# Shaping a nanobody against an L,D-transpeptidase domain

The target was an L,D-transpeptidase catalytic domain-containing protein from Bacillota: MPSYNIRVSIERLRLDLLDGNEVVRSYPVALGKLATSTPQGNFTIISKVPYPNSYPGGPLSVFGTYWLGLSKPHYGIHGTNNPSSIGHYVSHGCIRMYNEDVNALAKIVPIGTPVRIRQK

The starting binder was a nanobody: EVQLLESGGGLVQPGGSLRLSCAASGRLSSVISMAWFRQAPGKERELVSEIFFFGETNYADSVKGRFTISRDNSKNTLYLQMNSLKPEDTAVYYCNALDQVGTTLVDYWGQGTLVTVSS

The two are predicted to dock like this:
């Protein structure tokens, strides 16, 4: 049985999917700029929502194609309507992924998956 | 129960300005975003502008540079400043809040406020 967990490295701008201690996937992300930095800590995924219902008709939403809510209120891992932002510190604190990457991640990880966000 | 109530609509001449307000009654749990949508007669509802909880904004191309979305200090009220109004902006404007309630994403919608721009 997989023991999925997620590690986000702020300094590397990467989200790693782990099975136990083994990195099985790694994705580039956009993270919060200095004034609105992405919070460090231990969290869990508490919701998984493809295409929020309030934004029918495509990728115009800042959430892109998927929202993975975190146990820290107001924060999530989500897609983007601005793929050029990936790899930069430009968000207001949420973790942005390419739409294809967040869709792939969402297919793998269940609600309750641990998410560790660290500088390194 | 959360309810959204829009106000500030009305009749205005082309080139004029209006400021829409949306007040939330009740307690939002974990707001993700708030937004303005509009629906003109015979057309589908369309996104006008959205503001993410931490302040990032997005605008439809048709309103960029003319409309400004904002929230007040209390985070209970959403605004849309509409400048340089055109007849094409005539529509019922709806307030939306996207809220994460436990493991569920919930949409709240207001009843709408009519904006008429007549030449």
């Amino acid at each position: 049985m997989p023991s999925y967990n997620i590690r986000v490295s702020i300094e590397r701008l990467r989200l790693d999917l782990l099975d136990g201690n083994e990195v099985v996937r790694s994705y580039p992300v956009a993270l919060g700029k200095l004034a609105t930095s992405t919070p460090q800590g231990n969290f869990t995924i508490i919701s998984k929502v493809p295409y929020p219902n309030s934004y029918p008709g495509g990728p115009l939403s800042v959430f892109g194609t998927y929202w993975l809510g975190l146990s820290k209120p107001h924060y999530g891992i989500h897609g983007t309507n601005n793929p050029s932002s990936i790899g930069h510190y430009v968000s207001h604190g949420c973790i942005r992924m390419y739409n294809e990457d967040v869709n792939a991640l969402a297919k793998i990880v269940p609600i309750g998956t641990p998410v560790r966000i660290r500088q390194k | 129960e959360v309810q959204l109530l829009e106000s500030g609509g009305g009749l205005v001449q082309p080139g004029g300005s209006l400021r829409l307000s949306c007040a939330a009654s009740g307690r939002l749990s974990s707001v993700i975003s708030m937004a303005w949508f509009r629906q003109a007669p015979g057309k589908e509802r369309e996104l006008v502008s959205e503001i993410f909880f931490f302040g990032e904004t997005n605008y439809a191309d048709s309103v960029k540079g003319r409309f400004t979305i904002s929230r007040d200090n209390s985070k209970n009220t959403l605004y849309l400043q509409m400048n340089s109004l055109k007849p094409e902006d005539t529509a019922v404007y709806y307030c939306n809040a996207l809220d994460q309630v436990g493991t569920t994403l919930v949409d709240y919608w207001g009843q709408g406020t009519l904006v008429t721009v007549s030449s």

Numbering is sequential along each chain, with no antibody scheme applied. The binder's CDR1 met target Phe63, Trp67 and His74, while CDR2 spanned target Val62, His74, Tyr75, His92 and Arg96. CDR3 lay against a patch including target Ile46, Val49 and Ser54.

All structures and outcomes here were computed, and none was measured in an assay. Each candidate made a few swaps in the running best, which began as the starting binder.

## 1. F54W and T103R

Binder Phe54, in CDR2, packed against target His74, Tyr75 and His92, and Thr103, in CDR3, against target Ile46. With F54W and T103R introduced, predicted affinity fell, and both were dropped. The complex could not be modelled reliably, so there were no contacts to explain the loss.

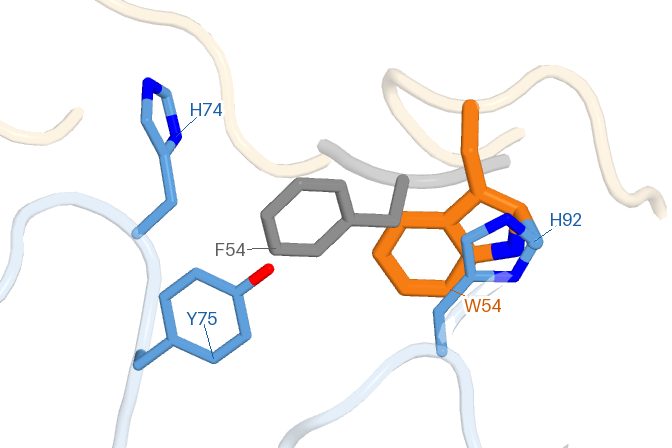
F54W beside target His74, Tyr75 and His92, with the old side chain gray, the new one orange and target residues blue. Here and below, any dashes link polar atoms that lie close in one sampled model; some don't hold up in repeat predictions, and the text doesn't count them.

## 2. E50W, F53T and T103Y

In CDR2, Glu50 hydrogen-bonded to the backbone of target Val62 and Phe53 rested on target His74, while Thr103 in CDR3 met target Ile46. When these swaps were introduced, the predicted complex was weaker, and the starting binder stayed. Again no trustworthy pose emerged, leaving the cause open.

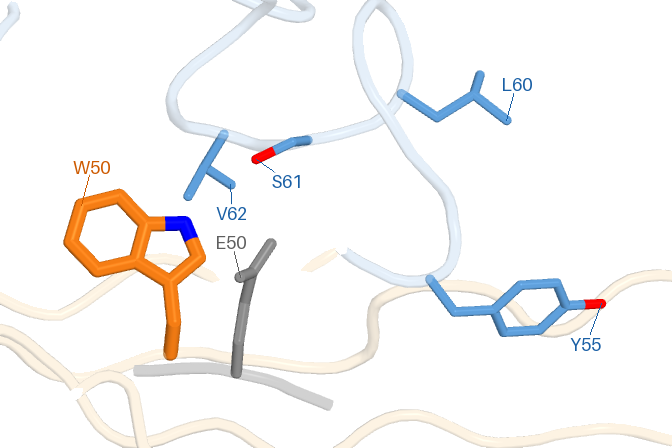
E50W near target Tyr55, Leu60, Ser61 and Val62.

## 3. S30G, F53Y and F54M

Ser30, in CDR1, hydrogen-bonded to the backbone of target His74, a residue that binder Phe53 and Phe54 also touched. The variant and the running best were predicted to bind about equally, so nothing was kept.

Gly30 only grazed target His74, but Tyr53 still lay against it. Met54 traded the old contacts for target Thr36, and binder Thr103 left target Ile46. Tyrosine probably served as a reasonable aromatic substitute at 53.

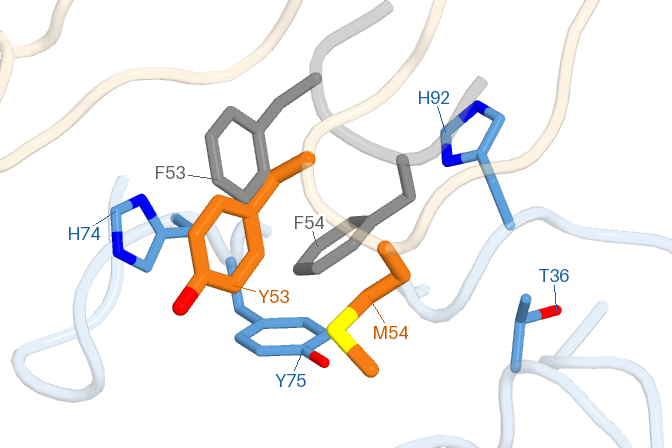
F54M and F53Y with target Thr36, His74, Tyr75 and His92.

## 4. S33Y and F52G

Ser33 in CDR1 and Phe52 in CDR2 both touched target Phe63, with Phe52 also covering target Val62. These swaps sent predicted binding up, and the candidate became the running best.

Tyr33 met target Phe63, while Gly52 scarcely reached it. The pose shifted: binder Glu50 gained a hydrogen bond to target Ser61, and binder Glu56 lost its salt bridge to target Arg96. Removing one ring may have made room for the other.

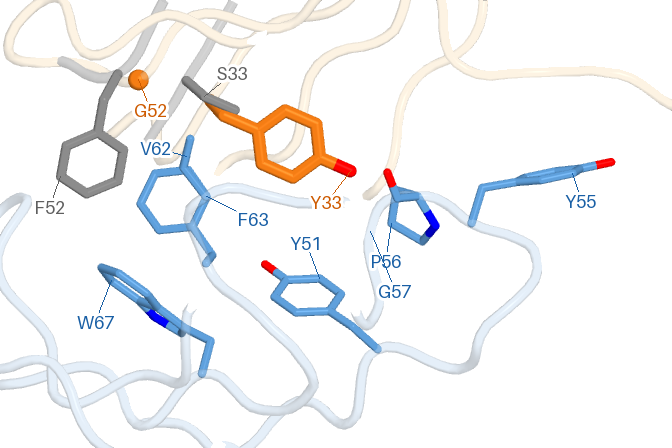
S33Y and F52G among target Tyr55, Val62, Phe63 and Trp67.

## 5. Y33A and T57M

Binder Tyr33 lay against target Phe63, and Thr57, in CDR2, only brushed target Val62. With Y33A and T57M introduced, predicted affinity rose, and both were carried forward.

Ala33 still touched target Phe63, and Met57 remained peripheral. The pose moved again, restoring binder Ile32 to target Phe63 and binder Glu50 to target Val62. A small residue at 33 may have let its neighbours settle closer.

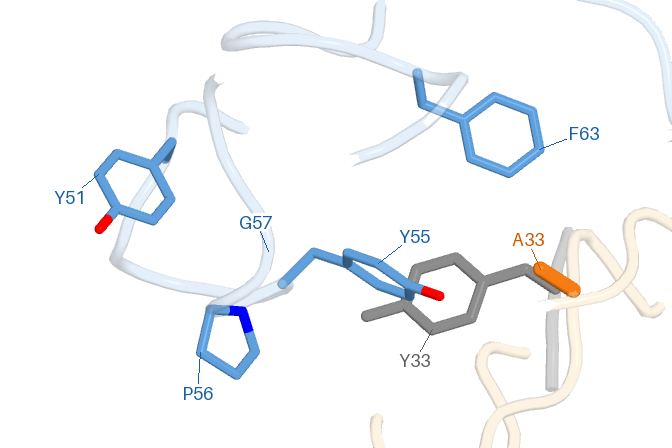
Y33A near target Tyr51, Tyr55 and Phe63.

## 6. F53D and L105M

Binder Phe53 rested on target His74, and Leu105, in CDR3, on target Val49 and Trp67. When both were swapped, the predicted complex was far weaker, and the candidate was discarded.

Met105 kept the same partners, and Asp53 even added a hydrogen bond to target His74. However, binder Ser30 and Asn58 lost their bonds to target His74 and Asn81, respectively. A carboxylate, costly to strip of water, was probably a poor replacement for the ring.

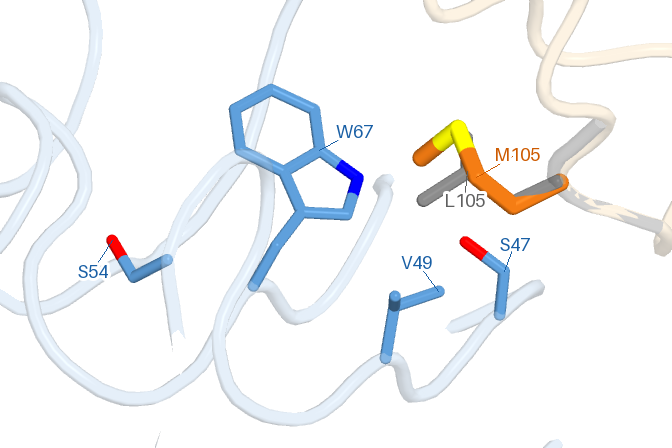
L105M beside target Val49 and Trp67.

## 7. S29F, G52M and D107N

Ser29, in CDR1, had no steady contact, and binder Gly52 hardly reached target Phe63. Asp107, in CDR3, lay against target Ser54. The variant was predicted to bind far tighter than the running best and replaced it.

Phe29 hydrogen-bonded through its backbone to target His74, Met52 covered target Val62 and Phe63, and Asn107 only skimmed target Pro52, Asn53 and Ser54. Binder Glu56 regained its salt bridge to target Arg96. Filling the hydrophobic gap at 52 plausibly helped, though the swaps shared the credit.

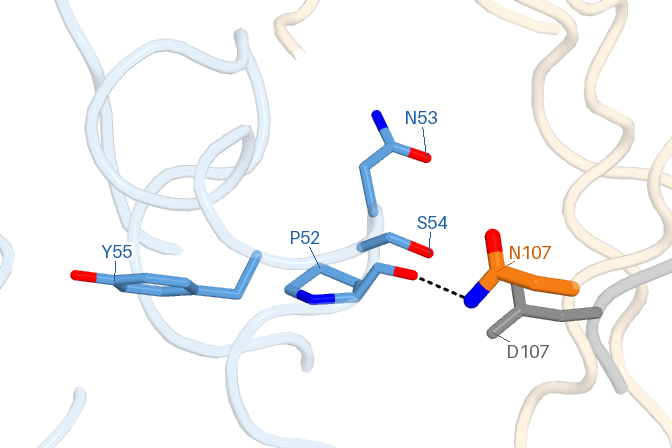
D107N near target Pro52, Asn53, Ser54 and Tyr55.

## 8. F53I and T104I

Binder Phe53 packed against target His74, while Thr104, in CDR3, grazed target Ser47 and Val49. The pair sent predicted binding sharply down and was dropped.

Ile53 still touched target His74, although binder Ile32 no longer did, and Ile104 had no steady partner. A branched side chain may have matched the flat histidine ring less well than phenylalanine.

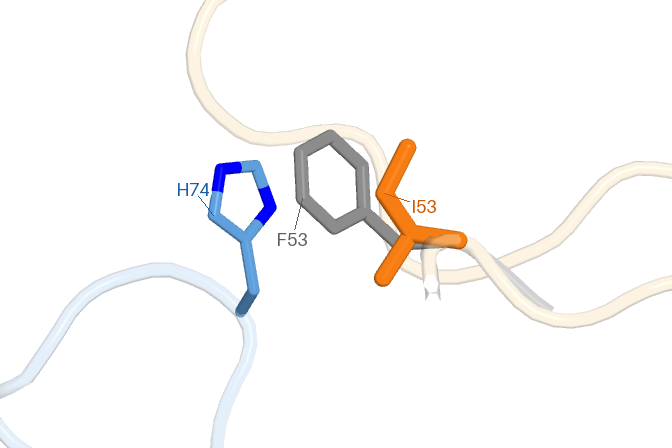
F53I beside target His74.

## 9. F53L and T104S

The same binder positions changed: Phe53 on target His74, and Thr104 at the edge of target Ser47 and Val49. With F53L and T104S introduced, predicted affinity fell steeply, and the running best stood.

Leu53 reached target His74, while Ser104 made no lasting contact. Hydrophobicity alone seemed insufficient at 53, although losing Thr104 could also have hurt here and in candidate 8.

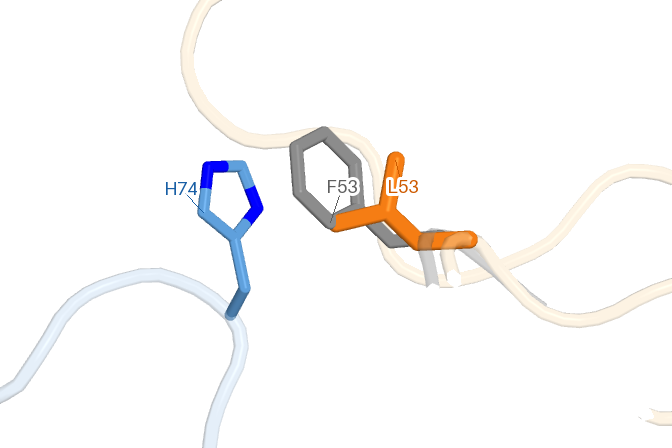
F53L beside target His74.

## 10. E56D and N107D

Glu56, in CDR2, touched target Val62 and His92 and paired with target Arg96. Binder Asn107 skimmed target Pro52 through Ser54. When both became aspartate, the predicted complex was weaker, and neither swap was kept.

Asp56 retained the salt bridge and added hydrogen bonding to target His92, and Asp107 bonded to target Ser54. These contacts did not explain the loss, though the charge at 107 may have been unfavorable.

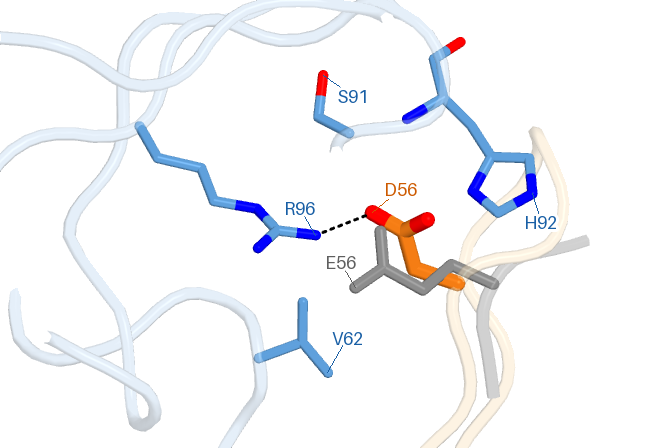
E56D with target Val62, Ser91, His92 and Arg96.

## 11. F54K and L98Y

Binder Phe54 sat against target His74, Tyr75 and His92, and Leu98, in CDR3, against target Phe63. The variant was predicted to bind far more weakly than the running best and was set aside.

Lys54 hydrogen-bonded to target Tyr75 but left target His74, as did binder Ile32. Tyr98 abandoned target Phe63 for target Tyr51, Pro52 and Asn53. Either a charge among the rings or the lost leucine packing could have been responsible.

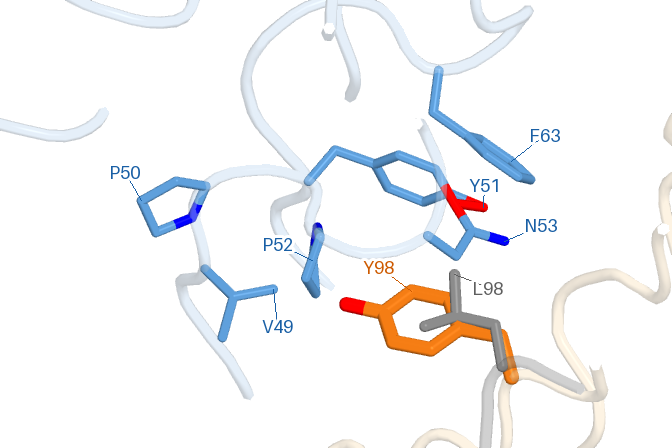
L98Y near target Tyr51, Pro52, Asn53 and Phe63.

## 12. F29S, A33S and N107D

The backbone of binder Phe29 bonded to target His74, Ala33 touched target Phe63, and Asn107 lay near target Ser54. Restoring their starting residues sent predicted binding down, so the running best stayed.

Ser29 lost steady contact, Ser33 still met target Phe63, and Asp107 touched target Pro56. Since Met52 remained, at least one of the reverted positions apparently mattered too.

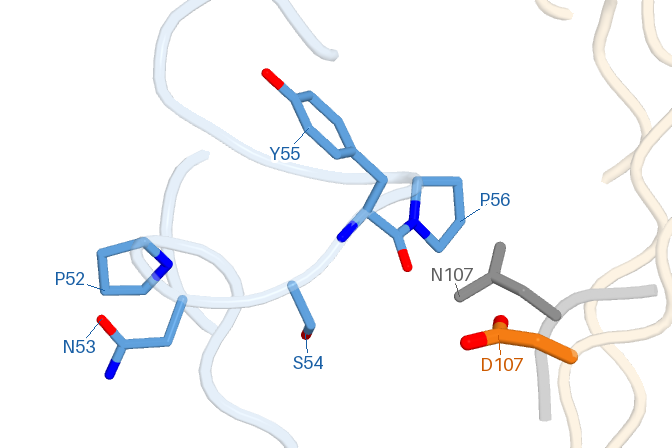
N107D near target Ser54, Tyr55 and Pro56.

## 13. E56D and N58S

Binder Glu56 met target Val62, His92 and Arg96. Asn58, also in CDR2, touched target Val62 and hydrogen-bonded to target Asn81 and the Leu60 backbone. With E56D and N58S introduced, predicted affinity rose, giving a new running best.

Asp56 kept the salt bridge, touched target Ser91, and bonded to the side chain and backbone of target His92. Ser58 retained only target Asn81, while binder Met52 additionally reached target His78 and Cys94. Shorter side chains may have let CDR2 sit closer. The contrast with candidate 10 suggested that the effect of E56D depended on, or was outweighed by, its companion swap.

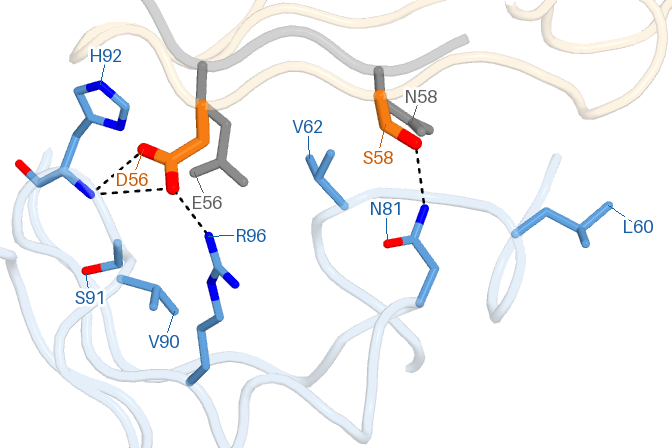
E56D and N58S with target Asn81, Ser91, His92 and Arg96.

## 14. L98Y and G102F

In CDR3, Leu98 packed against target Tyr55 and Phe63, and Gly102 brushed target Ile46 and Ser47. When these swaps were introduced, the predicted complex was much weaker, and both were dropped.

Tyr98 met target Tyr51 and Tyr55 but again left Phe63, while Phe102 scarcely touched target Ile46. The hydrogen bonding of CDR1 also rearranged. Tyrosine seemed unable to occupy the space that leucine filled.

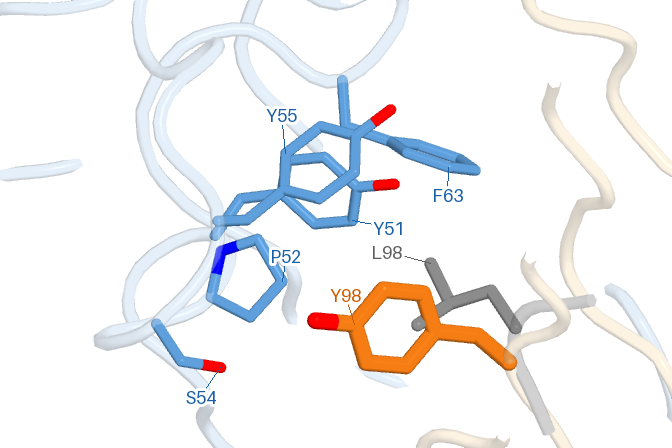
L98Y among target Tyr51, Tyr55 and Phe63.

## 15. S30G and N107L

Binder Ser30 only grazed target His74, and Asn107 now hydrogen-bonded to the backbone of target Ser54. The variant was predicted to bind far more weakly than the running best, which stayed.

Gly30 remained marginal, and Leu107 had no steady partner. Framework residues Phe37 and Leu47 left target Tyr55 and Ser61, respectively. Because S30G had been tolerated in candidate 3, albeit in another background, the missing amide at 107 was the likelier cause.

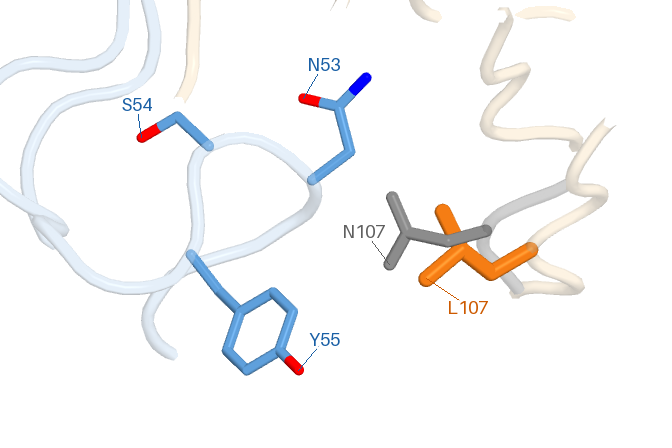
N107L near target Asn53, Ser54 and Tyr55.

## 16. F54W and L98Q

Binder Phe54 touched target His74, Tyr75 and His92, and Leu98 touched target Tyr55 and Phe63. These swaps sent predicted binding far down and were not kept.

Trp54 retained its partners and added a bond to the backbone of target His74, though binder Ile32 left that residue. Gln98 held only target Tyr55. Every replacement at 98 had lost target Phe63, making that a plausible cause, but Trp54 was not cleared.

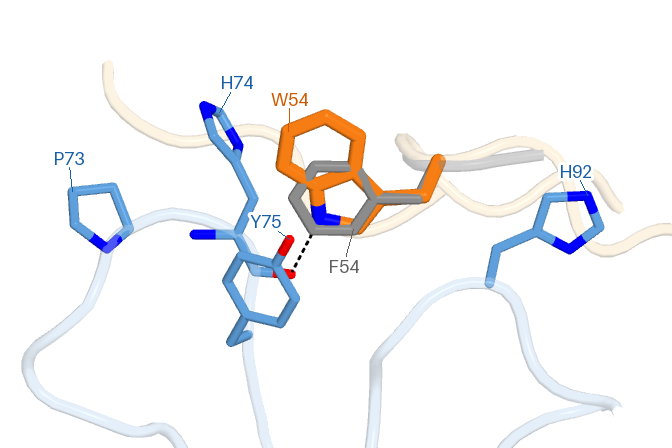
F54W with target Pro73, His74, Tyr75 and His92.

## 17. E50I and S58N

Binder Glu50 hydrogen-bonded to target Tyr55, Ser61 and the Val62 backbone, and Ser58 to target Asn81. With E50I and S58N introduced, predicted affinity fell sharply, and the candidate was discarded.

Ile50 merely packed against target Val62, and Asn58 traded target Asn81 for the Leu60 backbone. Binder Phe29 also lost its bond to target His74. Removing the glutamate's polar network probably accounted for much of the drop.

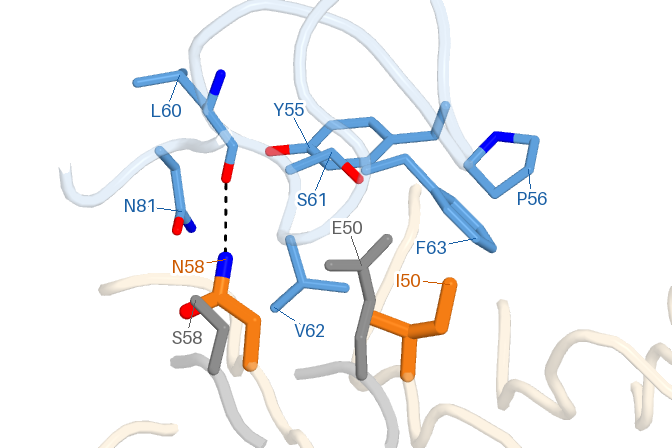
E50I and S58N among target Tyr55, Leu60, Ser61, Val62 and Asn81.

## 18. G55T and N107W

Gly55, in CDR2, hardly touched target His92, and binder Asn107 bonded to the backbone of target Ser54. When both were swapped, the predicted complex was far weaker, and the running best stood.

Thr55 hydrogen-bonded to target His92, and Trp107 met target Pro52 and bonded to target Asn53. Binder Phe37, however, lost target Tyr55 and Pro56. The bulky indole may have displaced this edge, or CDR2 may have needed glycine's flexibility.

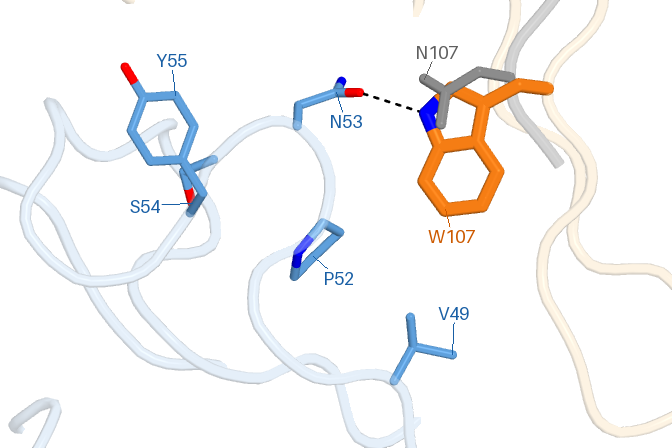
N107W near target Pro52, Asn53, Ser54 and Tyr55.

## What this target wants

Candidate 13 was the best overall, with a confidently modelled interface and far stronger predicted binding than the start. It carried S29F, S33A, F52M, E56D, T57M, N58S and D107N.

Its sequence was: EVQLLESGGGLVQPGGSLRLSCAASGRLFSVIAMAWFRQAPGKERELVSEIMFFGDMSYADSVKGRFTISRDNSKNTLYLQMNSLKPEDTAVYYCNALDQVGTTLVNYWGQGTLVTVSS

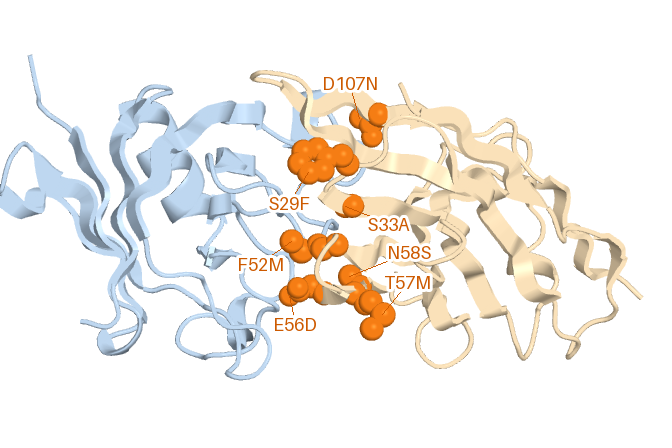
The whole final complex, with the target pale blue, the binder pale orange and side chains that differ from the start as orange spheres.

Since swaps always came in groups, single-position preferences remain inferences. The predictions favored a hydrophobic centre on target Phe63, formed by binder Ile32, a small Ala33, a flexible Met52 and Leu98, with Leu105 nearby on target Trp67. Around target His74 they favored binder Phe29, an aromatic ring at 53, and Phe54, although methionine at 54 was tolerated once.

The favored polar contacts joined binder Glu50 to target Tyr55, Ser61 and Val62, binder Asp56 to target His92 and Arg96, binder Ser58 to target Asn81, and a neutral binder Asn107 to target Ser54.

The predictions argued against non-aromatic residues at binder position 53, tryptophan or lysine at 54, tyrosine or glutamine at 98, hydrophobic replacements at 50 or 107, and aspartate at 107. A new hydrogen bond was seldom enough when the surrounding packing was lost.